The target is a DUF3024 domain-containing protein from Burkholderiales: MNAARAPRDLTLHRLERALKERVRYRFVQPTVLIDEQGYRVESPCCSRNVDSSGGTIAIALLKPPVGEHPCWTLCARDHQQQAWVEKERADQIEPLLDLLCLDSERQFWP

The starting binder is a nanobody: QVQLQESGGGLVQAGGSLRLSCAASGSTSSIAYMGWYRQAPGKQREFVAISGSYRMDYAGSVKGRFTISRDNAKNTVYLQMNSLEPEDTAVYYCNVRAQGRDYWGQGTQVTVSA

The site on the target includes helical residues from Lys20 and Glu21 and from Glu94 to Leu102, along with the loop residues Arg22, Val23, Arg24, Arg26 and Ser104, and Glu88 on a strand. At the start, the nanobody's CDR2 lies around the target's Asp98, while CDR3 meets its Lys20, Glu21 and Arg26. Numbering is sequential along each chain, with no antibody scheme. All the structures are computed, and every verdict on binding is a prediction drawn from a modeled interface, with nothing measured. We compare each variant with the incumbent, the best design so far.

We begin in CDR3 with Gly100→Asp, and this variant is predicted to associate more readily than the starting design. Glycine offers only a backbone hydrogen bond to the target's Glu21. Aspartate keeps that bond and rests against the target's Lys20, and the added contact may explain the gain. Asp100 is carried forward.

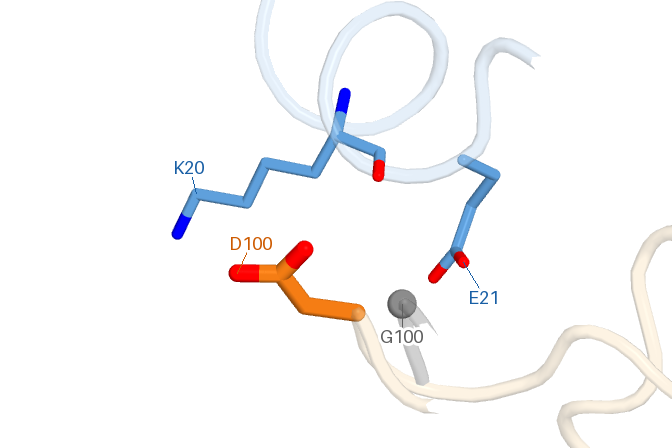
Gly100→Asp beside the target's Lys20 and Glu21, with the old side chain gray, the new one orange and target residues blue. These views use one predicted model apiece and draw its polar contacts as dashes; only those that persist from model to model count as bonds in the text.

With Ile50→Val + Ala98→Arg, predicted affinity stays about level with the incumbent's. In CDR2, Val50 adds the target's Val23 and Arg24 to the existing Leu102 contact. In CDR3, Arg98 forms a salt bridge with the target's Glu21, but it sits near the like-charged Arg17, and the binder's Arg97 loses its own bridge to Glu21. Gains and losses seem to cancel, so the incumbent stays.

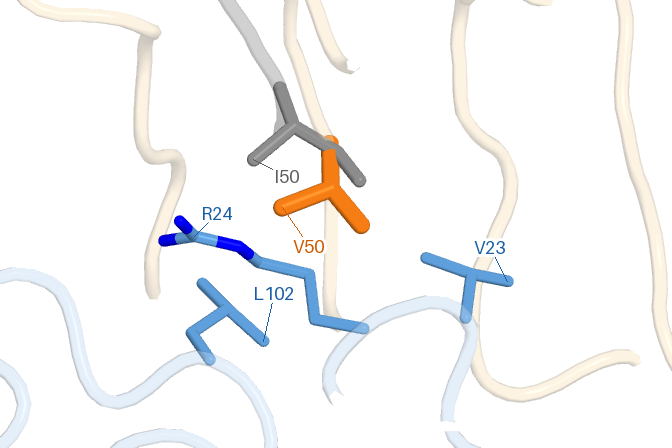
Ile50→Val with the target's Val23, Arg24 and Leu102.

Per the model, Tyr33→Pro + Arg97→Asn + Asp102→Tyr probably impairs recognition severely, and no reliable complex emerges. In the incumbent, Tyr33 of CDR1 touches the target's Glu21, Cys101 and Leu102 and hydrogen-bonds to its Asp98. The binder's Arg97 and Asp102 form salt bridges with the target's Glu21 and Arg26, respectively. The ring and both charges go at once, so we cannot apportion the blame.

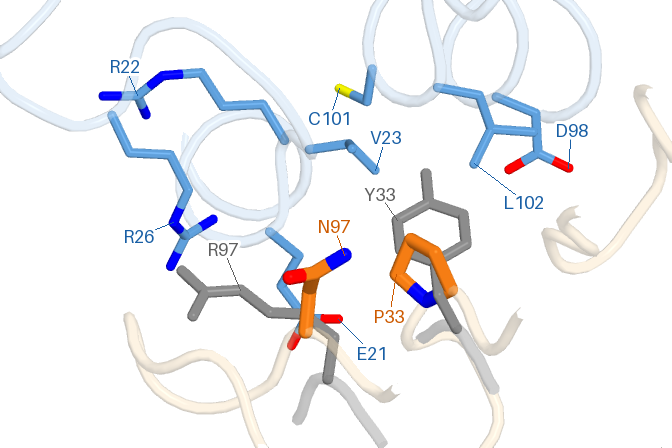
Tyr33→Pro and Arg97→Asn among the target's Glu21, Arg26, Asp98 and Leu102.

Here is the call for Tyr54→Leu + Arg97→Thr: predicted binding is sharply down, with no trustworthy docking. Tyr54 normally lies across the target's Glu94, Pro95 and Asp98, and leucine lacks its broad, flat face. Threonine is too short and uncharged to reproduce Arg97's bridge to the target's Glu21. Either loss could matter.

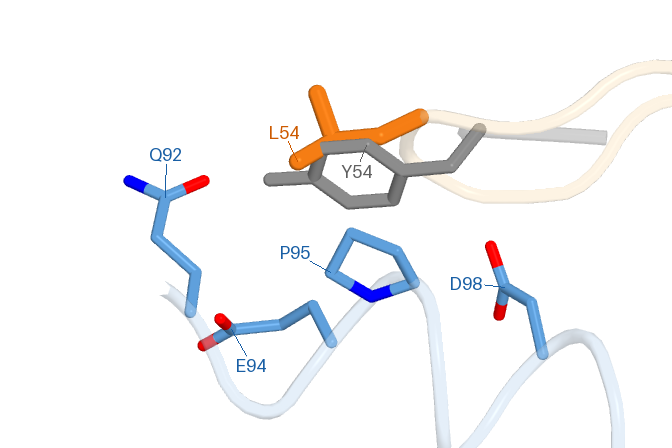
Tyr54→Leu near the target's Glu94, Pro95 and Asp98.

The Arg55→Tyr variant is expected to associate more readily than the incumbent. In CDR2, arginine makes a salt bridge to the target's Glu88 and a hydrogen bond to the backbone of Pro95. Tyrosine gives up both, settles against the target's Pro95, Asp98 and Leu99, and bonds to Asp98 through its own backbone. A ring covering proline and leucine is apparently worth more here than the ion pair. We keep Tyr55.

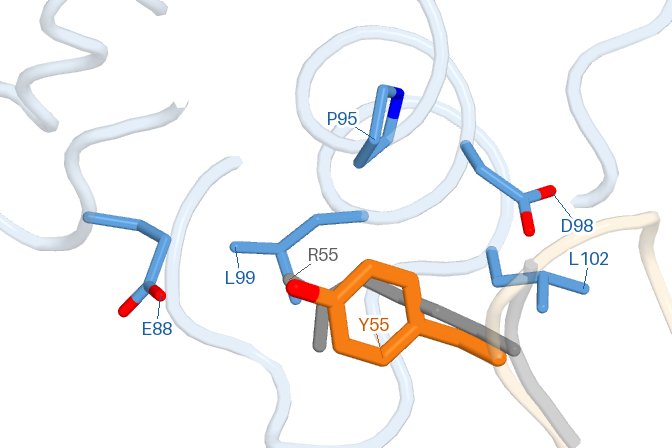
Arg55→Tyr with the target's Glu88, Pro95, Asp98 and Leu99.

Following Ser53→Met + Arg97→Asn + Asp100→Gly, computed affinity falls far below the incumbent's, and the placement becomes uncertain. Ser53 bonds through its backbone to the target's Asp98, where methionine adds bulk. Asn97 removes the charge that pairs with the target's Glu21. The starting design docks with glycine at 100, so suspicion falls mainly on the other two mutations.

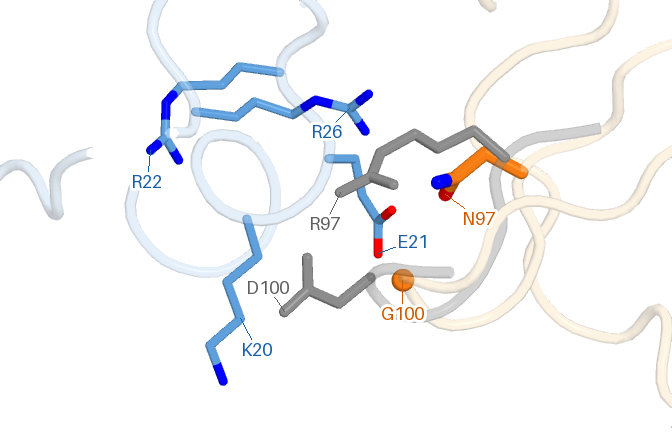
Arg97→Asn and Asp100→Gly, laid onto the earlier pose, near the target's Lys20, Glu21 and Arg26.

According to the model, Gly52→Arg + Tyr55→Asn + Asp57→Ala probably weakens recognition greatly, leaving no dependable pose. A long side chain replaces a glycine that only grazes the target's Asp98 and Leu102. Meanwhile the ring at 55 disappears, as does the carboxylate that lets Asp57 bridge to the target's Arg24. This variant cannot separate the three CDR2 changes.

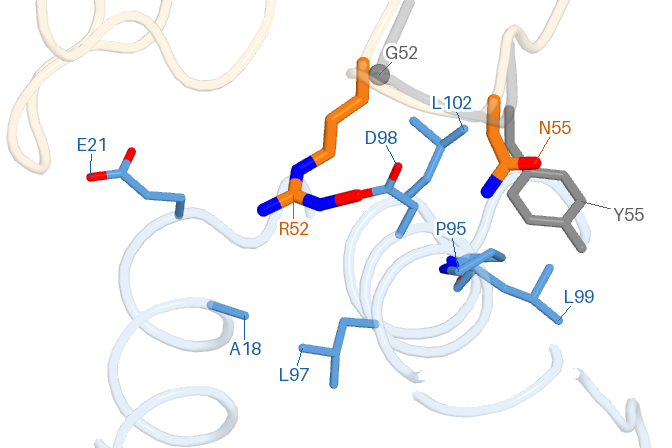
Tyr55→Asn and Gly52→Arg with the target's Glu21, Pro95, Asp98, Leu99 and Leu102.

For Gly52→Arg + Ser53→Thr, the call is that predicted binding is up. Where glycine hardly reaches the target, Arg52 forms a salt bridge with its Asp98, hydrogen-bonds to the backbone of Glu21 and lies along Cys101 and Leu102. Thr53 keeps serine's backbone bond to Asp98. The binder's Tyr33 trades its contacts with the target's Glu21, Asp98 and Leu102 for a hydrogen bond to Arg26. The new contacts point to the arginine, though the mutations arrive together. Both enter the incumbent.

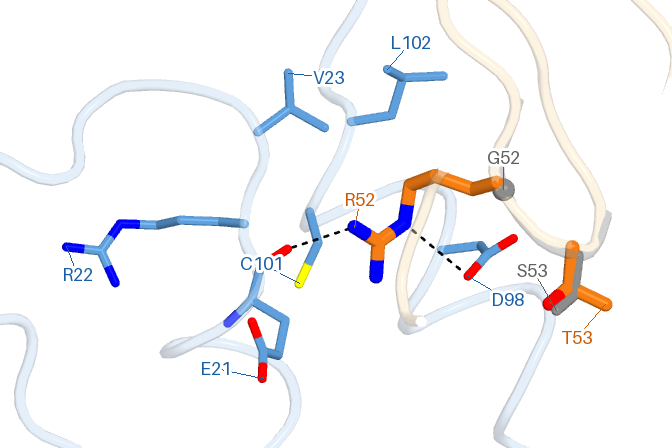
Gly52→Arg and Ser53→Thr with the target's Glu21, Asp98, Cys101 and Leu102.

The Arg52→Ile variant is predicted to associate far less readily than the incumbent, and the model cannot place it with confidence. Isoleucine is hydrophobic, but it can neither pair with the target's Asp98 nor donate a side-chain hydrogen bond to the Glu21 backbone. This single mutation suggests that the position needs arginine's reach and polar tip, and that branched nonpolar bulk is no substitute.

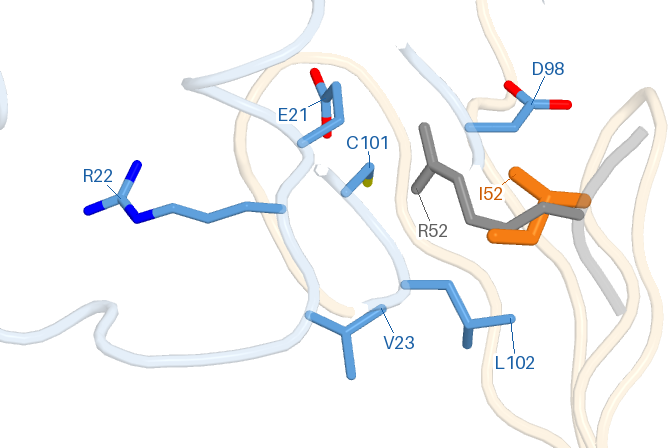
Arg52→Ile amid the target's Glu21, Asp98, Cys101 and Leu102.

After Tyr55→Arg, modeled affinity drops steeply. Arginine regains the salt bridge to the target's Glu88 and the bond to the Pro95 backbone, and it still touches Asp98 and Leu99. However, the ring is gone, the binder's Arg52 loses contact with the target's Cys101, and its Gln99 loses a backbone bond to Glu21. The ion pair seems to come at the expense of the wider fit.

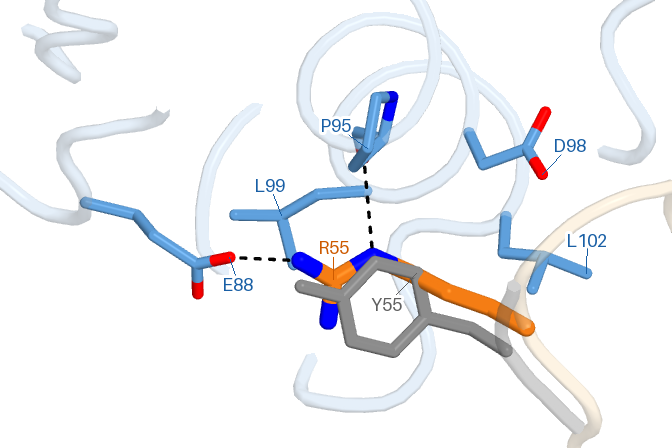
Tyr55→Arg near the target's Glu88, Pro95, Asp98 and Leu99.

Per the model, Ile50→Leu + Tyr54→Ala + Tyr55→Arg probably does great harm to recognition, and no credible complex forms. Leucine reshapes the side chain that touches the target's Val23, and both rings leave the surface around its Pro95. Arg55 is costly on its own, so we learn little about the other two mutations.

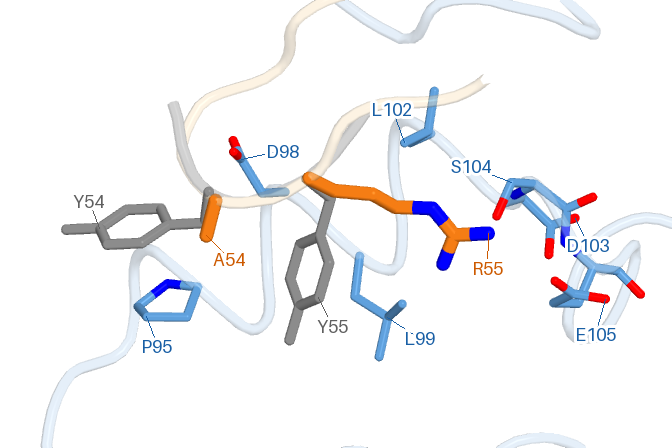
Tyr55→Arg and Tyr54→Ala, laid onto the earlier pose, with the target's Pro95, Asp98, Leu99 and Leu102.

The call on Tyr54→Thr + Asp102→Glu is that predicted binding is far down, with the docking unresolved. Threonine is too small to cover the target's Glu94, Pro95 and Asp98 as tyrosine does. Glutamate keeps the charge that pairs with the target's Arg26, though on a longer arm. The lost ring is the more obvious suspect, but it is not tested alone.

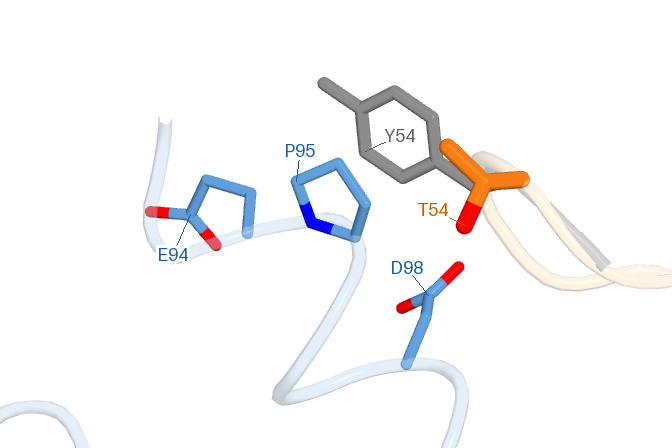
Tyr54→Thr, laid onto the earlier pose, beside the target's Glu94, Pro95 and Asp98.

The Arg52→Asn + Asp100→Thr variant is expected to associate much less readily than the incumbent, and it finds no convincing pose. Asparagine is polar, but short and neutral, so it is unlikely to link the target's Glu21 and Asp98 as arginine does. Threonine removes a negative charge near that same Glu21. Given the isoleucine result, position 52 is the likelier cause.

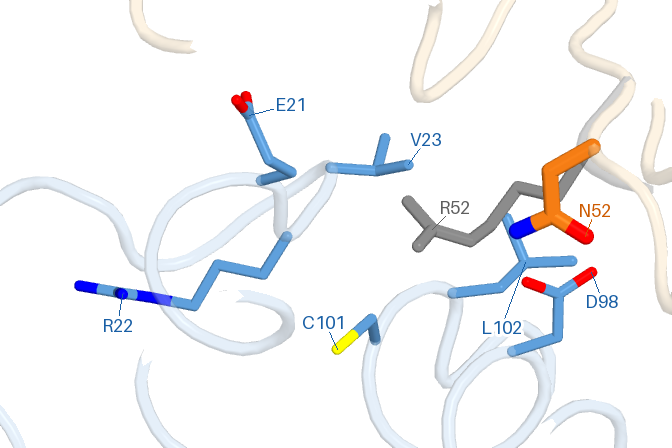
Arg52→Asn, laid onto the earlier pose, with the target's Glu21, Asp98, Cys101 and Leu102.

With Arg52→Gly + Tyr55→Arg, predicted affinity decreases greatly. Gly52 once more only brushes the target's Asp98 and Leu102, and Arg55 returns to its Glu88. The binder's Tyr33 moves back against the target's Glu21, Cys101 and Leu102, while both Tyr33 and Ile50 lose touch with its Val23. That rearrangement evidently does not make up for the two side chains removed.

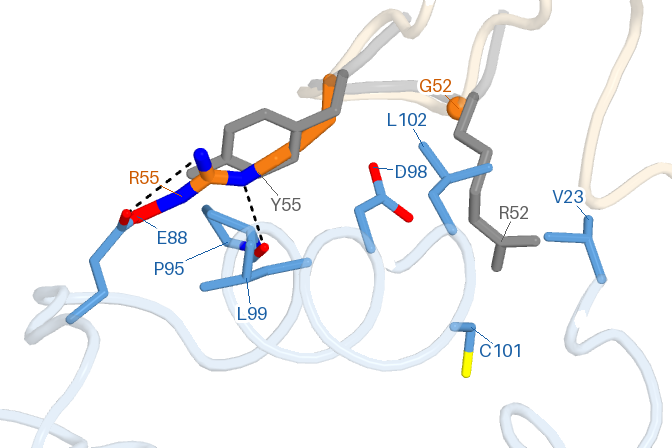
Tyr55→Arg and Arg52→Gly with the target's Glu88, Pro95, Asp98, Cys101 and Leu102.

In the model, Thr53→Ser + Gln99→Asn + Asp100→Thr probably enhances recognition. All three positions keep their backbone hydrogen bonds, 53 to the target's Asp98, and 99 and 100 to its Glu21. Thr100 still leans on the target's Lys20, but no longer puts a negative charge next to Glu21. Relief of that repulsion is a plausible explanation, although no variant isolates it. All three mutations are carried forward.

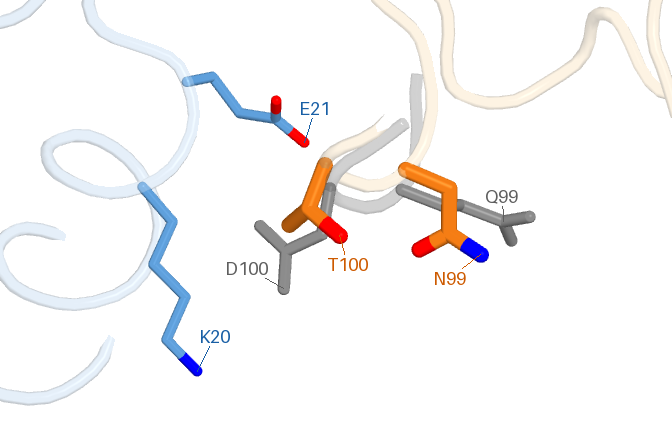
Asp100→Thr and Gln99→Asn beside the target's Lys20 and Glu21.

Here is the call for Tyr54→Pro + Arg97→Phe: predicted binding is heavily down, and the complex cannot be modeled reliably. Proline removes the ring and the backbone NH, at a position whose backbone bonds to the target's Asp98. Phenylalanine can make neither Arg97's salt bridge to the target's Glu21 nor its hydrogen bond to the Lys20 backbone.

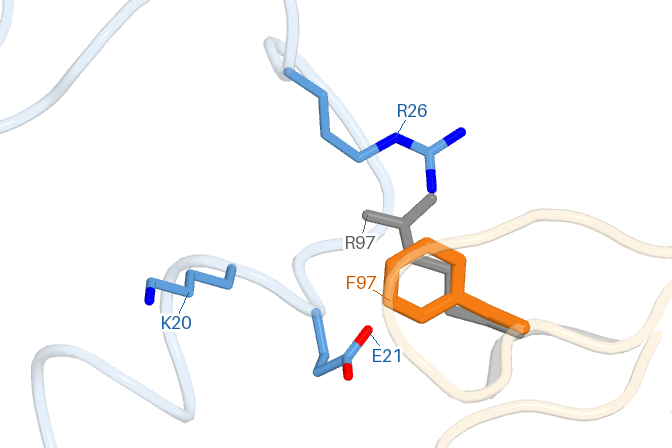
Arg97→Phe, laid onto the earlier pose, near the target's Lys20, Glu21 and Arg26.

On this background, the Tyr55→Arg variant is predicted to associate less readily than the incumbent. Arginine again bridges to the target's Glu88 and bonds to the Pro95 backbone, but the ring's packing and the backbone bond to Asp98 are lost. The binder's Asp57 also lets go of the target's Leu102 and gains a hydrogen bond to Ser104. Tyrosine stays.

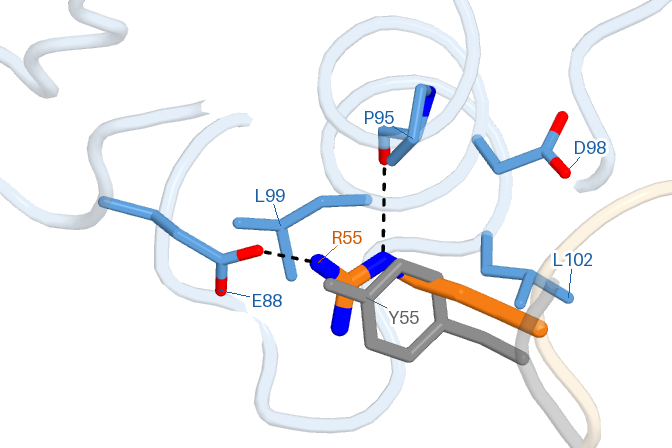
Tyr55→Arg among the target's Glu88, Pro95, Asp98, Leu99 and Leu102.

The best design overall therefore carries Gly52→Arg + Arg55→Tyr + Gln99→Asn + Gly100→Thr. It has a confidently modeled interface and is predicted to bind far better than the starting nanobody.

Its sequence is: QVQLQESGGGLVQAGGSLRLSCAASGSTSSIAYMGWYRQAPGKQREFVAISRSYYMDYAGSVKGRFTISRDNAKNTVYLQMNSLEPEDTAVYYCNVRANTRDYWGQGTQVTVSA

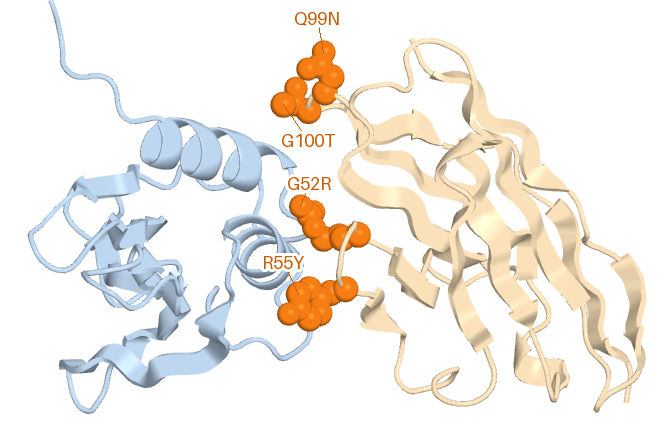
The whole final complex, with the target pale blue, the binder pale orange and the side chains that differ from the start as orange spheres.

So what does this target want? The predictions favor a binder that grips its Asp98 and Glu21 together. In CDR2, that means arginine at 52, long enough to pair with Asp98 while reaching the Glu21 backbone, and tyrosine at 55, covering Pro95 and Leu99. Both have support from single mutations. Serine or threonine at 53 maintains a backbone bond to Asp98.

The predictions also favor retaining Tyr54 over the target's Glu94 and Pro95, and Arg97 against its Glu21. Every variant that replaces either fares badly, though always with other mutations present. In the best design, neutral Asn99 and Thr100 hold the target's Glu21 through their backbones, Asp57 and Asp102 answer its Arg24 and Arg26, and Tyr33 and Ile50 cover its Val23.

The model argues against shortening or neutralizing position 52, stripping the rings from 54 and 55, and giving up the charge at 97. It also warns against chasing the target's Glu88 with arginine at 55, since that salt bridge loses to tyrosine in every direct comparison.